# A minibinder against a PqqD family chaperone

The binder covers a surface formed mostly by β-strands, with their adjoining loops, on a PqqD family peptide modification chaperone from Pontixanthobacter. The surface mixes hydrophobic side chains with acidic and small polar ones. All structures and binding effects described here are inferred by computation, and none is measured.

Target sequence: MSAIRKASGEFIETDVDDETIIVSLASGELFSVKETGLAIWKLIDGSRDRGQLITALSAAYSVDETEIAYDIDAFLTDAARAGLLA

Starting binder, 93 residues: NNKKRVVVDAKDLTPDELFQILLKIYEEQKDLVLVVRIAPDTIQELEFFKDDDGEKRILLSNGKGSSIELVASESLPPALVDLIFRMYDHAQQ

Predicted starting complex, target first:
């Protein structure tokens, strides 16, 4: 059981209004993270596994865990593919 | 589709100089693509335009098929300068 962590040092990020721009240093890929994705990204701080992310965001976003679990899994898949997660 | 492209090298600029370039493009709503060379094989393209609602936008592209579209705001030019120079600093390692 492992907490989900950002691959610090493998990307650069900067906040612009209510979104975050992320640039992968390995691939040069660009991401704009906002709304639900930004909420997920901000909760990835090394303290939560997948289930804990689902619970936290379901409560914070006022949505069913089943619904938010789909969004979280899609986000984590994309972030892992982009090299943003350790 | 023959938008003017202006190429600058990050090695030839200070952050203040790039900021002034971005600010001028942004405020004068120039119809161009600013291409910033960060390293020999690394660029950032910034295309400034207005969407159908008149909202200023920037298309940020790595020149290799990855891009994002940003809503331009008064905080965007400083954020982009910071991003570019952090990429430049990293490329010098």
């Amino acid at each position: 059981m492992s907490a989900i962590r950002k691959a610090s040092g493998e990307f650069i990020e900067t906040d612009v209004d209510d979104e975050t721009i992320i640039v992968s240093l390995a691939s040069g890929e660009l991401f704009s993270v906002k709304e639900t994705g930004l909420a997920i990204w901000k909760l990835i701080d090394g303290s939560r596994d997948r289930g804990q992310l689902i619970t936290a965001l379901s409560a914070a976003y006022s949505v069913d865990e089943t619904e938010i679990a789909y969004d979280i899994d899609a986000f984590l898949t994309d972030a892992a593919r982009a090299g943003l997660l350790a | 589709n023959n938008k003017k492209r202006v190429v600058v090298d990050a090695k030839d600029l200070t952050p203040d100089e790039l900021f002034q370039i971005l600010l001028k493009i942004y405020e004068e709503q120039k119809d161009l693509v600013l291409v910033v060379r960060i390293a020999p094989d690394t660029i950032q393209e910034l295309e400034f335009f207005k969407d159908d609602d008149g909202e200023k936008r920037i298309l940020l592209s790595n020149g290799k098929g990855s891009s994002i579209e940003l809503v331009a705001s008064e905080s965007l030019p400083p954020a982009l300068v910071d991003l570019i120079f952090r990429m430049y600093d990293h490329a010098q390692q």

Each candidate is made from the best design so far, called the reference, and is compared with it. Substitutions are always in the binder, and target residues are identified as such.

## The binder's strands, loops and helix 2

The first candidate combines L60→R in strand 4, I68→V in strand 5, and L80→F and R86→K in helix 2. None of the original residues has a stable target contact. Predicted affinity is lower, and the complex cannot be modelled with confidence. The buried charge that R60 might introduce is one possible cost, but the substitutions cannot be assessed separately.

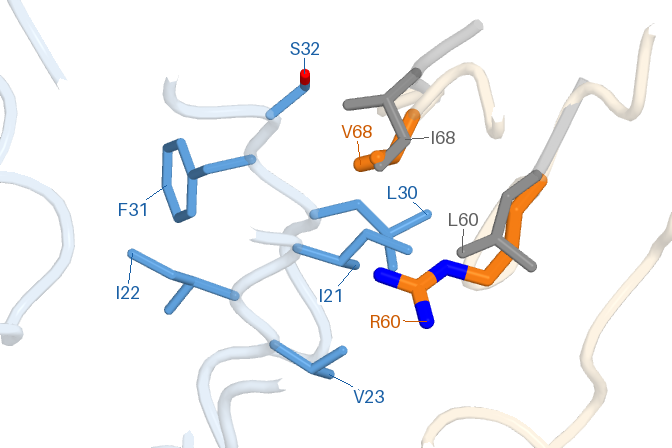
I68→V and L60→R are overlaid on the reference pose near target I21, L30, F31 and S32, with old side chains gray, new ones orange and target residues blue. Only one of the repeated predictions is pictured each time, with dashes for its possible hydrogen bonds; the description keeps to bonds found in a majority of the models.

The next candidate carries M87→Y, replacing a helix 2 methionine that has no persistent partner on the target. The substitution is predicted to be deleterious. No reliable binding mode emerges, so the tyrosine has no contacts to interpret.

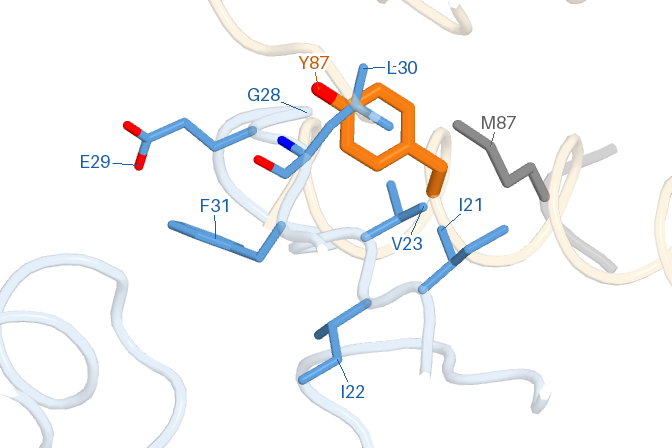
M87→Y is overlaid on the reference pose near target V23, G28 and L30.

S75→K puts a long, positively charged side chain on helix 2, where the serine makes no steady contact. Predicted affinity is lower. Lysine could in principle pair with an acidic target residue, but the placement is too uncertain to show such a pair.

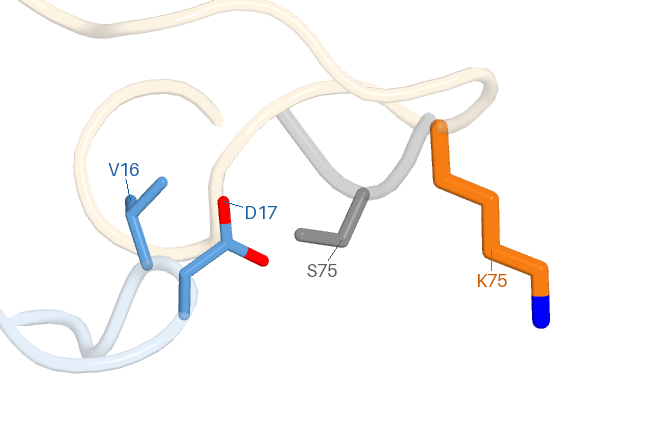
S75→K is overlaid on the reference pose beside target V16 and D17.

R86→Q removes the charge from a helix 2 residue that lacks a consistent target contact. This is predicted to be deleterious. With the binder's position unresolved, the contacts offer no reason.

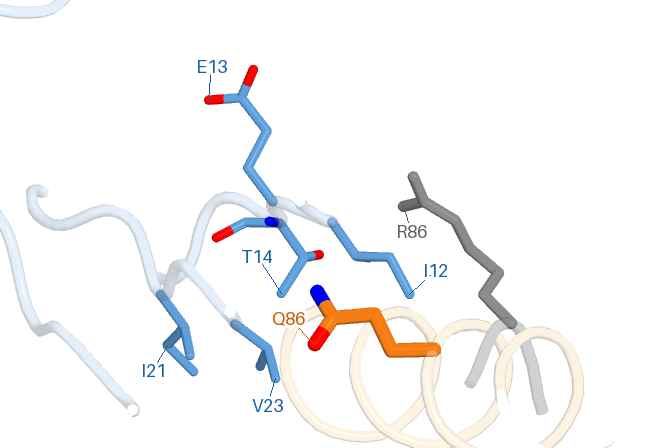
R86→Q is overlaid on the reference pose near target I12, E13 and T14.

In strand 5, S67→F exchanges a small polar residue, without a regular partner, for an aromatic one. The candidate has lower predicted affinity. The added hydrophobic surface does not lead to a well-defined complex.

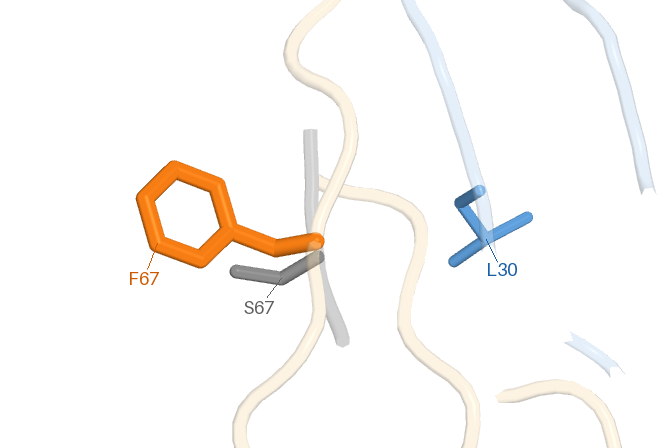
S67→F is overlaid on the reference pose beside target L30.

Another candidate joins the loop substitution S66→Q to S75→Y, A79→S and L83→F in helix 2. None of these positions engages the target stably in the reference. The set is predicted to be deleterious, and its uncertain docking leaves the responsible substitution unknown.

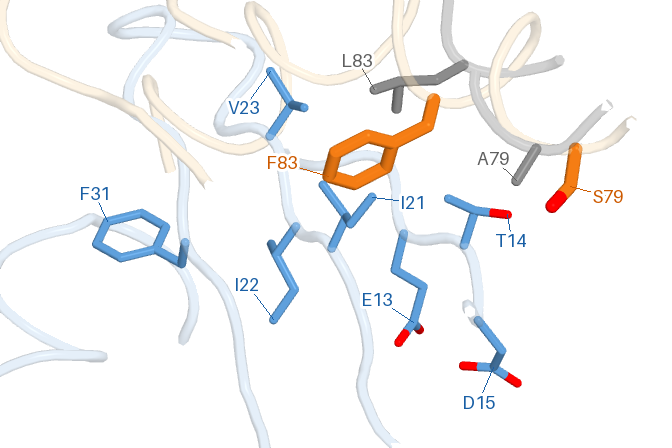
L83→F and A79→S are overlaid on the reference pose near target T14, D15, I21 and V23.

K3→L alters a loop near the binder's N terminus, where the lysine has no lasting contact with the target. Predicted affinity is lower. The model gives no dependable pose, and nothing at the interface explains the result.

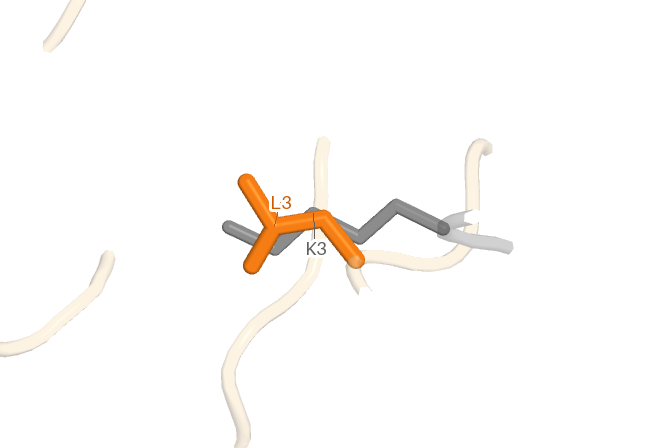
K3→L is overlaid on the reference pose, with no target residue close enough to draw.

L80→Q makes a hydrophobic helix 2 position polar, at a site with no steady target contact. The change is predicted to be deleterious, and the complex is poorly defined. Leucine may help support the binder's own fold, though this is conjecture.

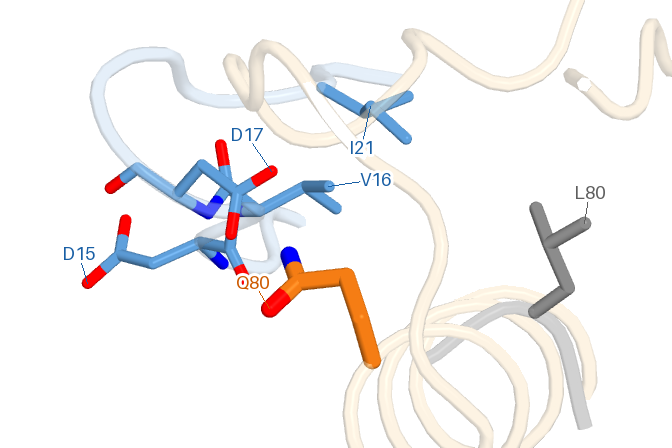
L80→Q is overlaid on the reference pose near target D15, V16, D17 and I21.

L60→F in strand 4 is next combined with S75→H, A79→K and M87→L in helix 2, all replacing residues without stable partners. Predicted affinity is lower. No trustworthy arrangement of the chains appears, and the starting design remains the reference.

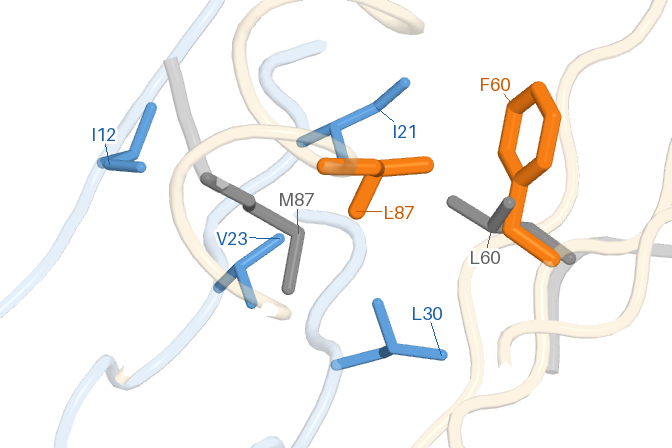
M87→L and L60→F are overlaid on the reference pose near target I12, I21, V23 and L30.

P77→L replaces a helix 2 proline that makes no consistent contact with the target. Predicted affinity is much higher, and this candidate becomes the reference. L77 has no steady contact either, but the binder shifts on the target and binder A79 now packs against target V16. The effect therefore appears indirect. Proline restricts the backbone and lacks an amide hydrogen, so leucine may let this part of the helix adopt a shape that fits the target better.

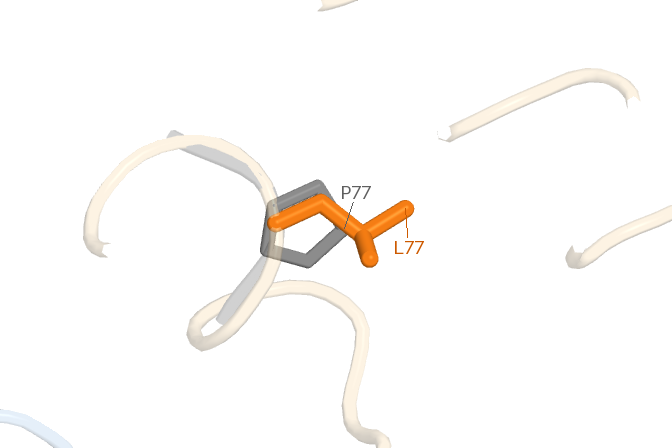
P77→L is shown with no target residue close enough to draw.

## Around target G28 and V23

The next candidate carries N62→H, S67→K, L70→F and L76→K. In the reference, binder loop residue N62 lies against target G28 and hydrogen-bonds to its backbone, while S67 only grazes target L30. Binder L70, in strand 5, packs against target I21, and L76, in helix 2, against target V16. The combination is predicted to be strongly deleterious, and the binding mode becomes uncertain. Altering a hydrogen-bonding residue and putting charge at a hydrophobic contact are both plausible causes, but neither is isolated.

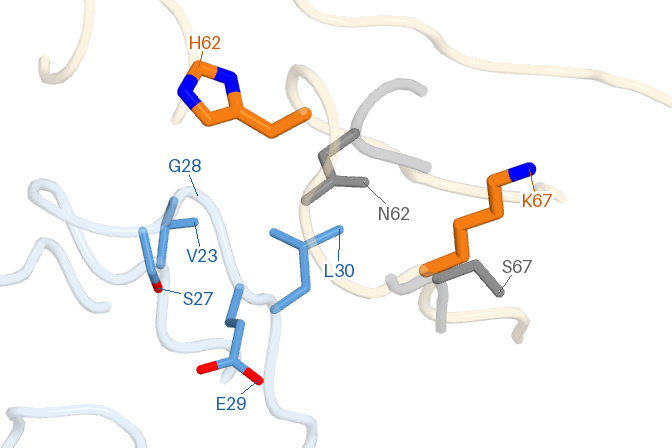
N62→H and S67→K are shown near target S27, G28, E29 and L30.

N62→M changes only the asparagine that bonds to the backbone of target G28. Predicted affinity is much lower, and the binder can no longer be placed reliably. Methionine cannot supply an amide's hydrogen bond, which suggests that this polar contact helps locate the binder.

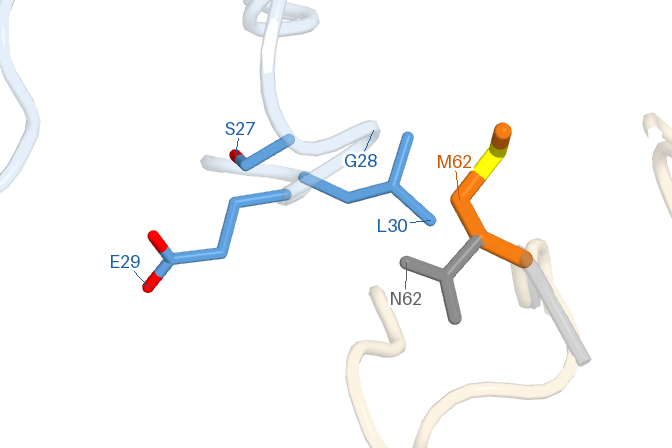
N62→M is overlaid on the reference pose near target S27, G28, E29 and L30.

M87→Y returns on the present reference, where the methionine rests against target I12 and V23. Here it is predicted to be neutral and is not retained. Tyrosine keeps those contacts and also reaches target L25. The patch evidently has room for a ring, but the extra contact brings no clear predicted gain. The different result in the starting design shows that a substitution's effect can depend on its background.

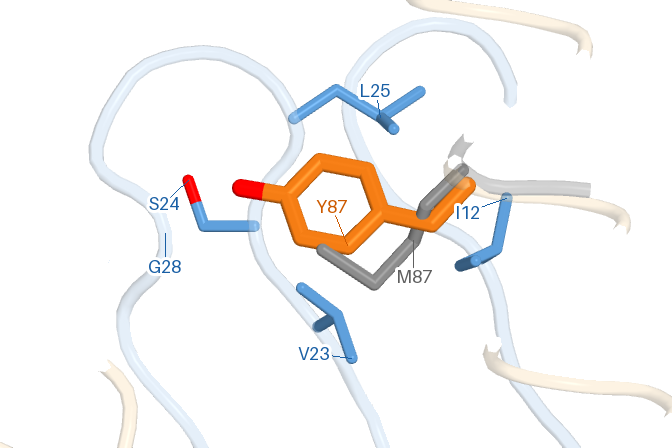
M87→Y is shown with target I12, V23 and L25.

N62→Q lengthens the side chain that bonds to target G28 by one methylene while keeping its amide. The substitution is predicted to be strongly deleterious. Glutamine still touches G28 but does not form the backbone hydrogen bond, and binder S73 loses its bond to target D17. Together with the methionine result, this suggests that the site needs both the chemistry and the short reach of asparagine.

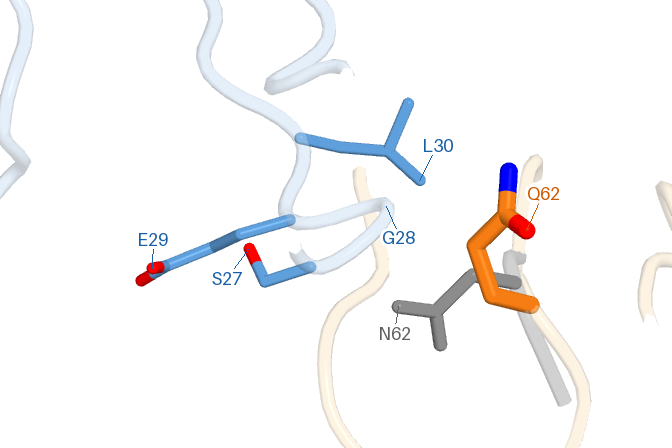
N62→Q is shown with target S27, G28, E29 and L30.

## Around target D17, I21 and L25

L60→I, S73→G, D82→Y and H90→Y are introduced together. Binder L60 packs against target L30, and loop residue S73 hydrogen-bonds to target D17. On helix 2, D82 brushes target T14 and H90 rests on target L25. Predicted affinity is lower. I60 and Y90 keep their partners and Y82 packs against T14, but glycine has no hydroxyl to offer D17. Binder A79 also leaves target V16, and binder R86 loses its hydrogen bond to the backbone of target E13. These losses may outweigh the new packing, although no single substitution can be blamed.

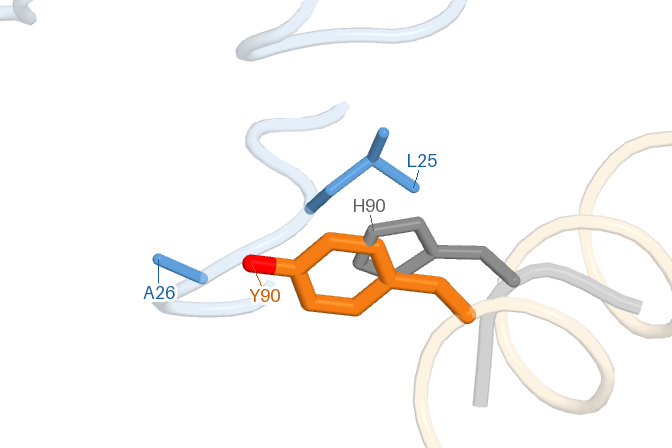
H90→Y is shown beside target L25 and A26.

L70→Y places a larger, partly polar side chain where the strand 5 leucine meets target I21. Predicted affinity is much lower. Tyrosine contacts target E19 as well as I21, and binder D82 gains a hydrogen bond to target T14. However, binder I68 loses target I21, L83 loses target I12, and S73 loses its bond to target D17. The ring probably acts as a wedge, reaching a new partner while displacing well-fitted neighbours.

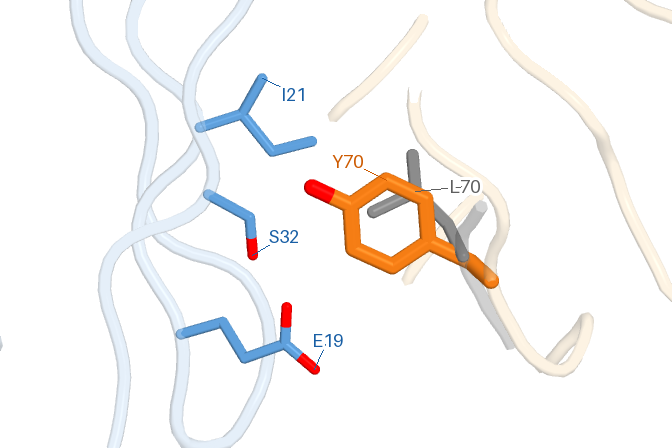
L70→Y is shown with target E19, I21 and S32.

The following candidate combines I68→L, L70→H, S75→R and L76→V. Binder I68 spans target I21, L30, F31 and S32, and L70 also packs against I21. Binder S75 hydrogen-bonds to target D17, and L76 lies against target V16. The set is predicted to be strongly deleterious. H70 forms a hydrogen bond to target E19, R75 makes a salt bridge with D17, and V76 stays on V16. Yet L68 no longer reaches F31, position 70 leaves I21, binder L60 leaves L30, and S73 loses D17. The new polar pairs apparently fail to compensate for the lost packing, though individual effects remain unresolved.

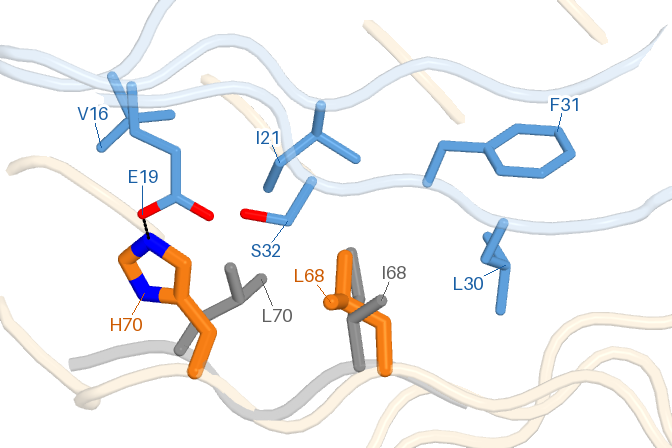
I68→L and L70→H are shown with target E19, I21, L30, F31 and S32.

## Around target I12, E13 and T14

D16→E, L59→I, R86→Q and M87→Y form the next candidate. Binder D16, in helix 1, and L59, in strand 4, have no stable target contacts. Binder R86 packs against target I12 and hydrogen-bonds to the backbone of target E13, while M87 touches target I12 and V23. Predicted affinity is higher, and all these substitutions are carried forward.

E16 and I59 still lack steady partners. Q86 preserves the arginine's contacts, so the backbone bond does not require a charge, and Y87 again extends to target L25. Binder D82 gains a hydrogen bond to target T14, and L83 adds packing against target E13, suggesting that helix 2 sits more closely on this strand. M87→Y alone is predicted to be neutral on the same reference, so the gain probably involves the other substitutions or their combination.

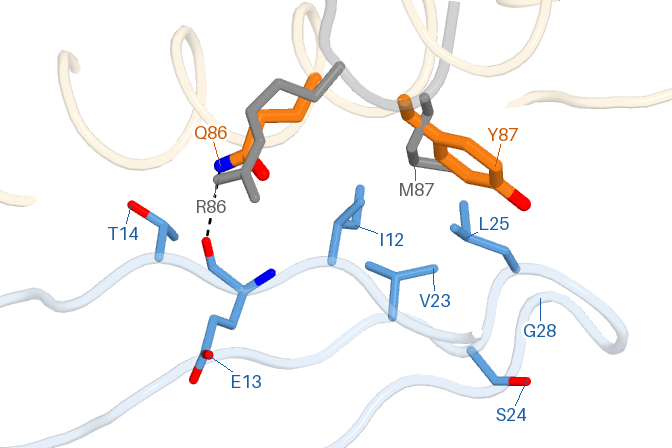
M87→Y and R86→Q are shown with target I12, E13, T14, V23 and L25.

## The whole interface

This last candidate is the best design overall, carrying D16→E, L59→I, P77→L, R86→Q and M87→Y. Its predicted affinity is much higher than that of the starting design, and its interface is modelled with confidence.

Final binder: NNKKRVVVDAKDLTPEELFQILLKIYEEQKDLVLVVRIAPDTIQELEFFKDDDGEKRIILSNGKGSSIELVASESLLPALVDLIFQYYDHAQQ

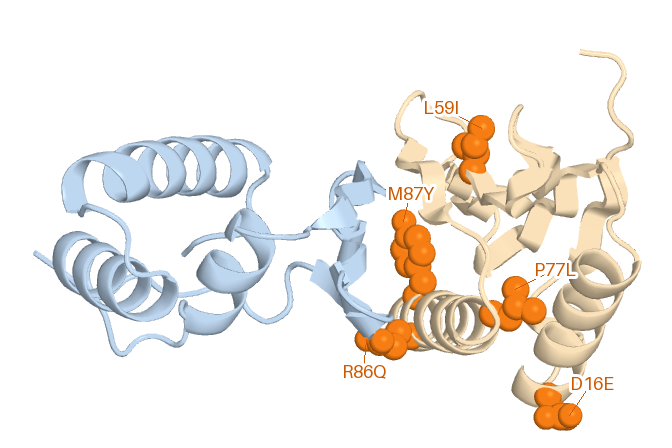
The final complex shows the target in pale blue and the binder in pale orange, with side chains that differ from the start as orange spheres.

The predictions favor a closely fitted hydrophobic centre. From the binder's strands, aliphatic L60, I68 and L70 cover target I21 and L30, with I68 extending to target F31 and S32. From helix 2, L76 and A79 meet target V16, and L83 spans target I12, E13, T14, I21 and V23. Position 87 accepts methionine or tyrosine over target I12 and V23, and H90 meets target L25. Leucine is strongly preferred to proline at binder position 77, despite having no steady contact.

Around this centre, the models favor neutral polar groups of suitable length. Binder N62, S66 and Q86 bond to the backbones of target G28, L30 and E13, respectively, while binder S73 and S75 engage target D17. Acidic binder D82 bonds to target T14. The clearest changes to avoid are longer replacements for N62 and a bulky ring at position 70. More generally, new contacts with the target's acidic side chains are disfavored in these predictions when they come at the expense of existing packing and hydrogen bonds.